# Side-chain swaps in a minibinder against an Mce-associated membrane protein

A glycine in one of the target's strands, with no side chain to get in the way, offers its backbone as a hydrogen-bonding partner. The target is an Mce-associated membrane protein from Actinomycetes, possibly just one domain of it, and the binder is an 82-residue miniprotein. All structures and binding effects described here are computed, and none is measured.

Target sequence: MLGACAVVLSGLAAWFAQQAHQVRAAAGTNIALTDNAATSEANGQVVTAVNTLFSYNYNDLDKTQQAARSLLTGKAVCQYDQLFAVVRQHAPQQRLVVTVTVTNSGVQMLTGNRARVLVFATQSDTSTATKQTSTAGAMFAVNAVRQDGSWKVENIDTFNGEARTSSCG

Starting binder: SDSLRELISSTFFFQFGPDVQKLINKFFELFANADDEDLEEIEKEAREILRELIRERGMDPEDAKEFVKEFIELLKIRRRQR

Backbone model:
Amino acid sequence: MLGACAVVLSGLAAWFAQQAHQVRAAAGTNIALTDNAATSEANGQVVTAVNTLFSYNYNDLDKTQQAARSLLTGKAVCQYDQLFAVVRQHAPQQRLVVTVTVTNSGVQMLTGNRARVLVFATQSDTSTATKQTSTAGAMFAVNAVRQDGSWKVENIDTFNGEARTSSCG
Amino acid sequence: SDSLRELISSTFFFQFGPDVQKLINKFFELFANADDEDLEEIEKEAREILRELIRERGMDPEDAKEFVKEFIELLKIRRRQR
Repeated sequence: MLGACAVVLSGLAAWFAQQAHQVRAAAGTNIALTDNAATSEANGQVVTAVNTLFSYNYNDLDKTQQAARSLLTGKAVCQYDQLFAVVRQHAPQQRLVVTVTVTNSGVQMLTGNRARVLVFATQSDTSTATKQTSTAGAMFAVNAVRQDGSWKVENIDTFNGEARTSSCG
Repeated sequence: SDSLRELISSTFFFQFGPDVQKLINKFFELFANADDEDLEEIEKEAREILRELIRERGMDPEDAKEFVKEFIELLKIRRRQR
């Protein structure tokens, strides 16, 4: 374990030089470094979308799902529908109220009409049947696209290789 | 915690416990106040986050490297905007 960690970390400096070169050579300019207004808009709208998409009350799951329709596009529609099918099947039985609050985020890439936002959140799950509350930290990346004057979530990346092969394709 | 709630939550989120959360929060705090001398501490904290992701969550090392890479790229962007 410790030897594997040391090898990975030792390679990071070389990988940073290589990755910086690859980022600069990528198609389109990453304006996250130079356009603070566009970066703040993308970040804020993604944060609002995440808080909305992943917070729900078992009493009114339709409210959350209806709000999601205007926030999702692309692969994320299928990803979210798979999640929400599980939520609909199980949340009423446990009387779950789930609140997701983004605690830190940042735009890693902003090129043209696309952004990648790294998100850190706290998820609080309360069962109103048992009065038990549990909390956990969560992390994921959001790929977003600007459509019709607003940013929509087009993909959610949880940094799990098996999730990358999901049927949402 | 309820295993069913954990299943629903973990399907689409990589969840982490208080040790990794503490490291991430410290990392963001150091980034907000970093100067050139603090870069070595930032790299140290990034290595600790990577180590804990592999140990605590059994994260595949390649997935953990991708996360740490993107995390450090975000910090570089924020530092240049200071």

At the start, the binder's first helix touches the target's Leu83 and His90. The loop that follows pairs its backbone with that glycine, Gly137, and with Met139. The second and fourth helices cover a sheet bearing the target's Leu118 and Phe120.

Every swap is in the binder, and each step is compared with the parent sequence, meaning the best design up to that point.

## Step 1: arginine 5 to tyrosine, asparagine 25 to threonine, arginine 78 to glutamate

Predicted affinity is essentially unchanged, so the parent sequence stays. Tyr5 rests on the target's Asp125 and Ser134, which arginine only grazed, and Thr25 brushes the target's Asn104. Glu78 loses arginine's hydrogen bond to the backbone of target Ser105. Small gains and losses may cancel.

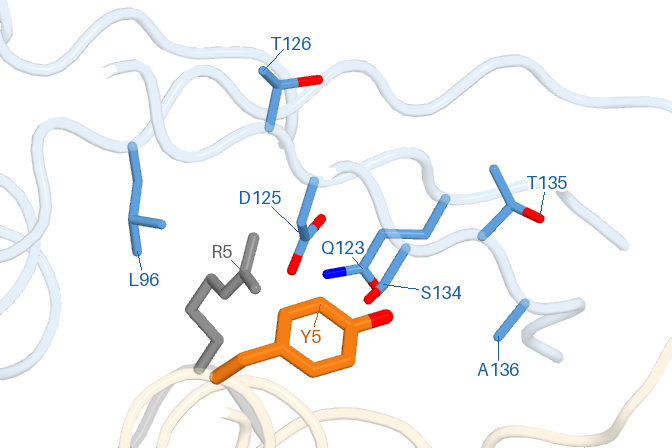
Arginine 5 to tyrosine near Asp125 and Ser134, with the old side chain gray, the new one orange and target residues blue. Only one of the repeated predictions is pictured each time, with dashes for its possible hydrogen bonds; a bond that most other predictions lack is treated as absent in the text.

## Step 2: serine 10 to lysine, phenylalanine 14 to valine

The modelled interface improves greatly, and both swaps carry forward. Phe14 lay against the target's Met139 and shared a backbone hydrogen bond with it. The smaller Val14 sits against the target's Asn160, which Lys10 also just reaches.

The binder shifts, bringing its Leu4 onto target Val86 and its Arg5 into a salt bridge with target Asp125. That repositioning may explain the gain, but neither swap can be credited alone.

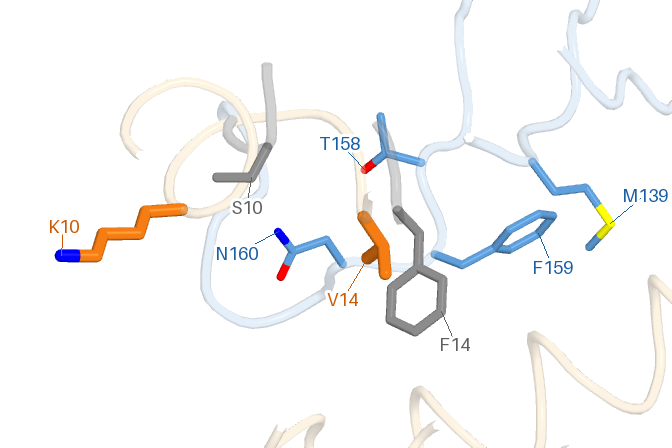
Serine 10 to lysine and phenylalanine 14 to valine, with the target's Met139 and Asn160.

## Step 3: lysine 10 to serine, arginine 80 to leucine

Predicted affinity falls sharply, and the pair is dropped. Ser10 has no lasting target contact, while Leu80 lies on the target's Leu33 as arginine did. The binder moves, and its Leu4 leaves target Val86. Lys10 may matter more than its light contact suggests, though Leu80 could also be responsible.

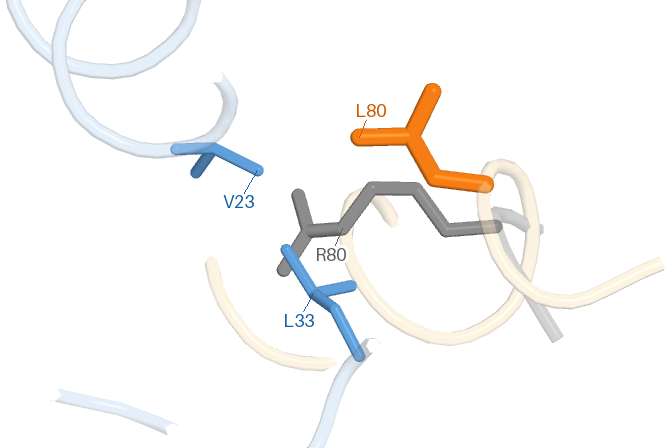
Arginine 80 to leucine near the target's Val23 and Leu33, with the old binder overlaid on the new pose.

## Step 4: valine 14 to asparagine, glutamine 15 to tryptophan, phenylalanine 67 to tyrosine

The prediction is about level, and the parent sequence is retained. Asn14 only skims the target's Asn160. Trp15 spreads over target Gln123 and Ala136 through Ala138, but gives up glutamine's hydrogen bond to Gln123. Tyr67 keeps phenylalanine's contacts with target Met139 and Phe159. The broader coverage from tryptophan brings no net benefit in this combination.

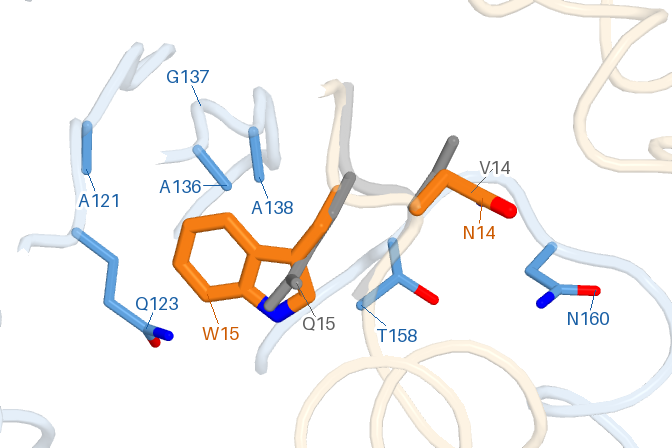
Valine 14 to asparagine and glutamine 15 to tryptophan, with the target's Gln123, Ala136 and Asn160.

## Step 5: phenylalanine 28 to tyrosine, glutamine 81 to arginine

This variant comes out far behind in the prediction and is set aside. Tyr28 stays on the target's Asn104 and adds a hydrogen bond to it, while Arg81 loses glutamine's faint contacts. The binder shifts, and its Glu73 comes off target Gln108. The local changes do not readily explain so large a loss.

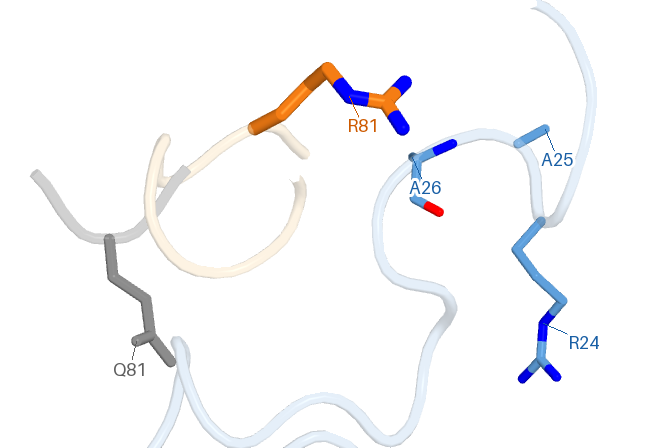
Glutamine 81 to arginine near the target's Arg24, Ala25 and Ala26, with the old binder overlaid on the new pose.

## Step 6: phenylalanine 16 to tyrosine, phenylalanine 28 to alanine

The predicted effect is negative, so neither swap is kept. In a shifted pose, Tyr16 preserves the backbone bond to the target's Gly137 but loses contact with its Phe120. Ala28 is too short to reach target Asn104, where the ring used to rest. Either loss of packing could contribute.

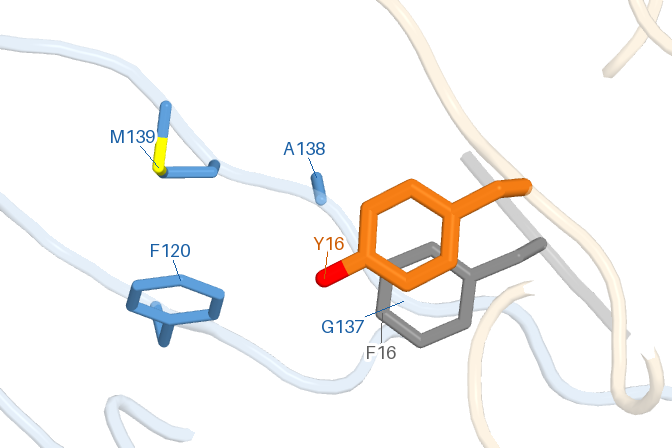
Phenylalanine 16 to tyrosine beside the target's Phe120, Gly137 and Ala138.

## Step 7: arginine 5 to serine, isoleucine 77 to phenylalanine

The modelled interface deteriorates badly, and the parent sequence stands. Arg5 formed a salt bridge with the target's Asp125 and engaged Ser134 through Ala136, whereas Ser5 manages only a hydrogen bond to Asp125. Phe77 leaves target Gly106 for Leu33 and Val107, still touching Gln108, and the binder moves. The ring may fit poorly where isoleucine lay close to the strand.

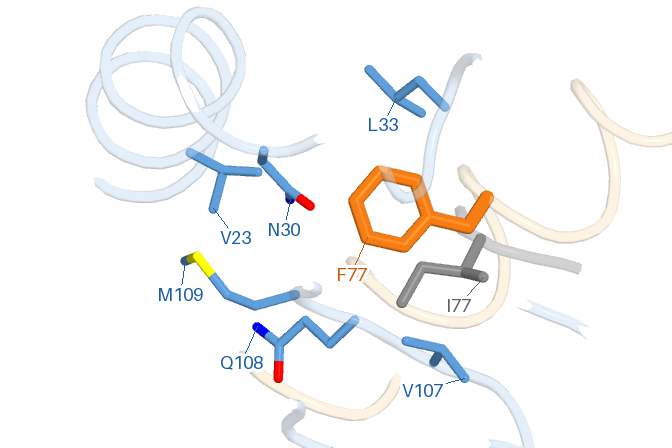
Isoleucine 77 to phenylalanine near the target's Leu33, Val107 and Gln108, with the old binder overlaid on the new pose.

## Step 8: phenylalanine 28 to alanine, phenylalanine 71 to tyrosine

Together these are expected to reduce affinity greatly, and they are discarded. Ala28 again loses the target's Asn104. Tyr71 lies on target Phe120 instead of Met139, and the binder's Glu73 and Leu74 lose contacts with the sheet. Both Ala28 variants trail in the prediction, which hints that the ring is useful, although each carries another swap.

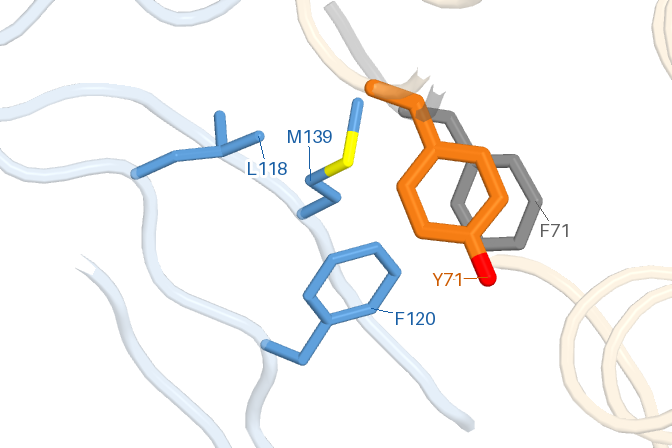
Phenylalanine 71 to tyrosine among the target's Leu118, Phe120 and Met139.

## Step 9: phenylalanine 67 to leucine, isoleucine 77 to glutamine

Predicted affinity drops steeply, leaving the parent sequence in place. Leu67 still reaches the target's Met139 and Phe159, but the binder's neighboring Phe71 loses Met139. Gln77 only brushes target Gly106 and Gln108, where isoleucine sat firmly. A flexible polar side chain is probably a poor substitute for that compact, nonpolar one.

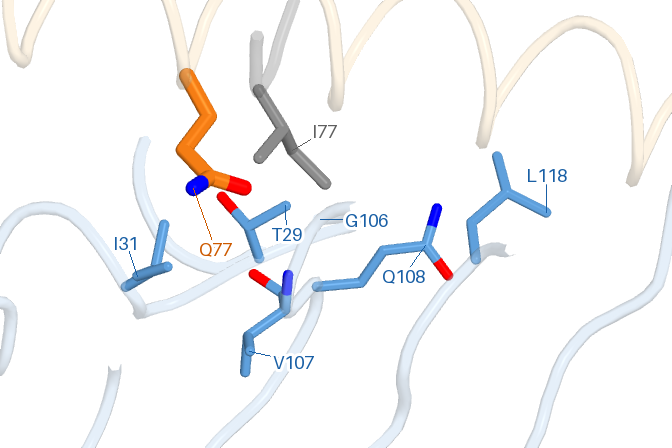
Isoleucine 77 to glutamine over the target's Gly106, Val107 and Gln108.

## Step 10: phenylalanine 13 to methionine, glutamine 15 to methionine, phenylalanine 67 to tyrosine

The predicted effect is positive, and all three enter the parent sequence. Met13 trades the target's Phe54 for Ala138 while holding Phe140 and Thr158, so a flexible nonpolar chain may suit this patch. Met15 stays on target Ala136 without glutamine's hydrogen bond to Gln123. Tyr67 keeps target Met139 and Phe159. It also appeared in the neutral step 4, which tentatively points toward the methionines.

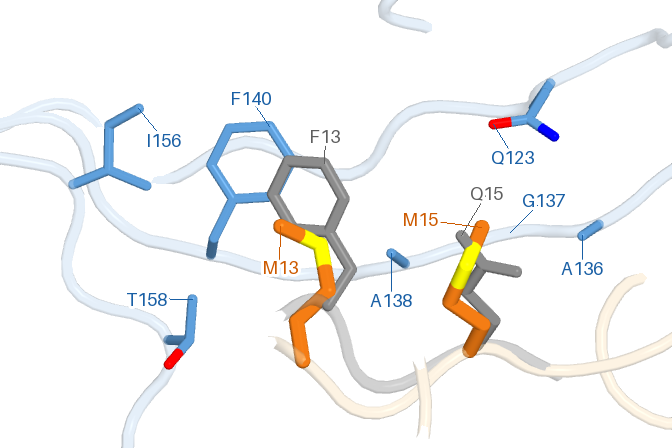
Phenylalanine 13 and glutamine 15 each to methionine, with the target's Ala136, Ala138, Phe140 and Thr158.

## Step 11: leucine 7 to glutamate, methionine 15 to asparagine, tyrosine 67 to valine

The design falls far behind in the prediction and is not kept. Glu7 retains the target's Val86 but loses His90, placing a charge beside a nonpolar side chain. Asn15 makes only glancing contact with target Ala136, and Val67 keeps target Phe159 but misses Met139. Each swap thins the packing, and their shares cannot be separated.

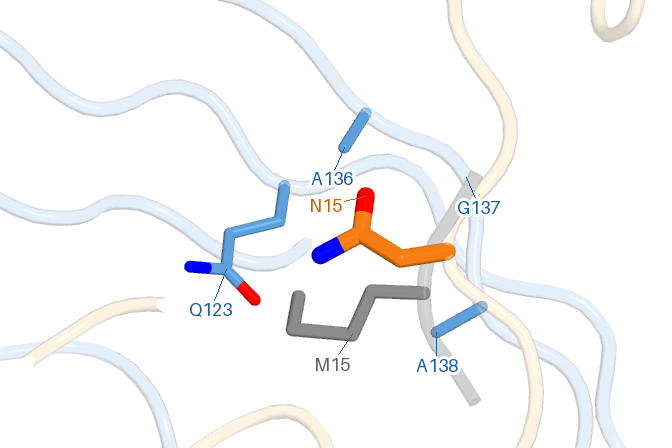
Methionine 15 to asparagine near the target's Gln123, Ala136 and Gly137.

## Step 12: serine 3 to glutamate, asparagine 25 to methionine

This pair is expected to enhance affinity and is carried forward. Asn25 hardly reached the sheet, whereas Met25 lies on the target's Thr103 and Phe120, a plausible gain from a longer, nonpolar chain. Glu3 loses serine's hydrogen bond to target Gln94, but the binder's Ser1 takes it over and also bonds to target Asp125 and Ser134. The predicted gain comes despite losing the binder's Arg5 salt bridge.

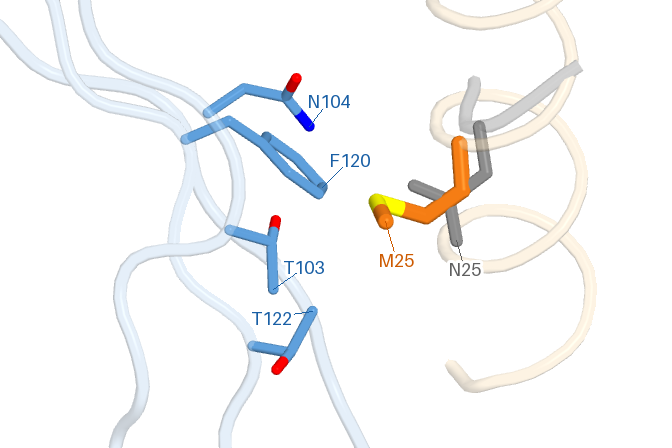
Asparagine 25 to methionine beside the target's Thr103, Asn104 and Phe120.

## Step 13: methionine 13 to proline, arginine 82 to glutamine

Predicted affinity falls, so the parent sequence remains. Pro13 abandons the target's Ala138, Phe140 and Thr158 for Asn160, and the binder shifts, breaking the hydrogen bonds of its Ser1. Position 82 has no stable contact either way. Proline, short and restrictive to the backbone, is therefore the likelier cause.

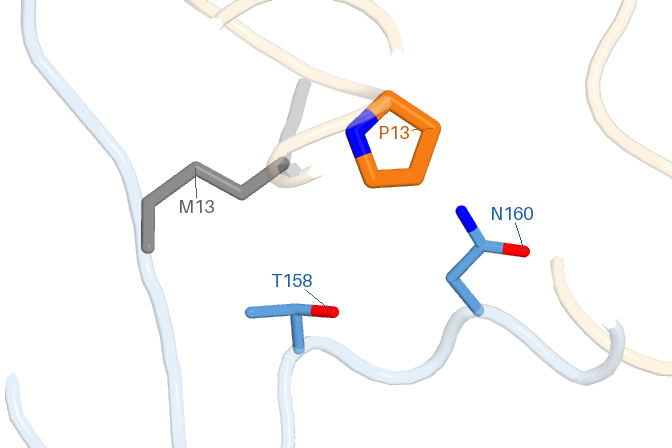
Methionine 13 to proline near the target's Thr158 and Asn160, with the old binder overlaid on the new pose.

## Step 14: methionine 15 to phenylalanine, phenylalanine 16 to tyrosine

The modelled interface deteriorates severely, and both swaps are dropped. Phe15 contacts the target's Ala136 and Ala138 in place of Gln123. Tyr16 keeps the backbone bond to target Gly137 and adds packing on Phe120, yet the binder's Thr11 loses target Val86 and Arg164. Bulk alone at position 15 is an unconvincing explanation, since tryptophan was tolerated in step 4. Tyr16, shared with step 6, is a suspect.

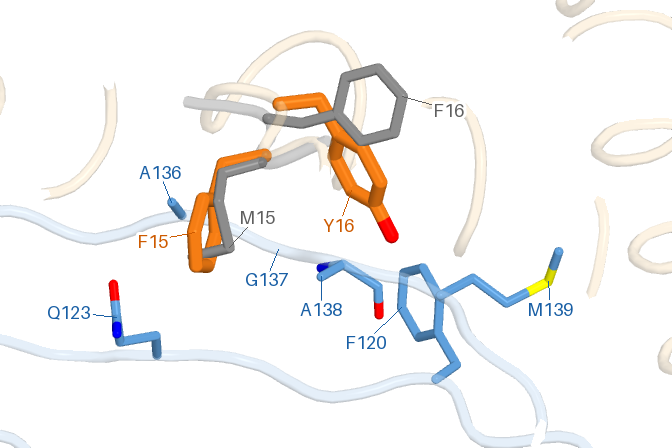
Methionine 15 to phenylalanine and phenylalanine 16 to tyrosine, with the target's Phe120, Gln123 and Ala136 through Ala138.

## Step 15: glutamate 66 to aspartate, isoleucine 77 to tryptophan

The variant comes out behind in the prediction and is rejected. The shorter Asp66 no longer reaches the target's Phe159, and Trp77 keeps target Gly106 but loses Gln108. The binder's Thr11 again loses target Val86 and Arg164. Reduced reach at 66 or awkward bulk at 77 could be responsible.

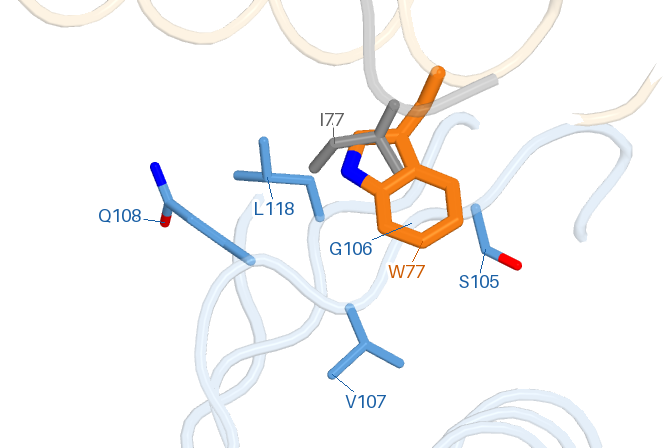
Isoleucine 77 to tryptophan over the target's Gly106, Gln108 and Leu118.

## What this target wants from a binder

The best design is the one from step 12. It is far ahead of the start in the prediction, with a confidently modelled interface, and carries Glu3, Lys10, Met13, Val14, Met15, Met25 and Tyr67.

Final binder: SDELRELISKTFMVMFGPDVQKLIMKFFELFANADDEDLEEIEKEAREILRELIRERGMDPEDAKEYVKEFIELLKIRRRQR

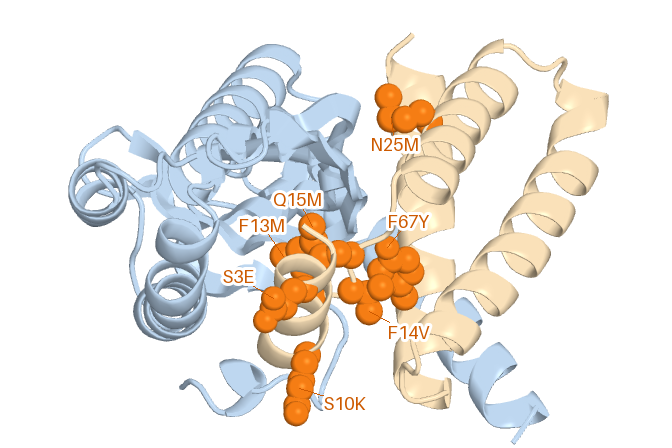
The final complex, with the target pale blue, the binder pale orange and side chains that differ from the start as orange spheres.

The predictions favor nonpolar packing around a backbone hydrogen bond between binder Phe16 and target Gly137. In the first helix, Leu4, Leu7, Ile8 and Phe12 cover the target's His90, Val86, Leu83 and Phe54. In the loop, they favor methionine at 13 against target Phe140 and methionine at 15 against Gln123, along with the pairing of Lys10 and Val14.

Across the sheet, the favored binder has Met25 and Phe28 on target Phe120, an aromatic ring at 67 on Met139 and Phe159, Phe71 on Met139, and a compact isoleucine at 77 on Gly106 and Gln108.

The predictions argue against shrinking binder positions 28, 66 or 67, placing proline at 13 or a charge at 7, using tyrosine at 16, 28 or 71, and making 77 aromatic or polar. Because every step combines swaps, these preferences remain inferences about individual positions.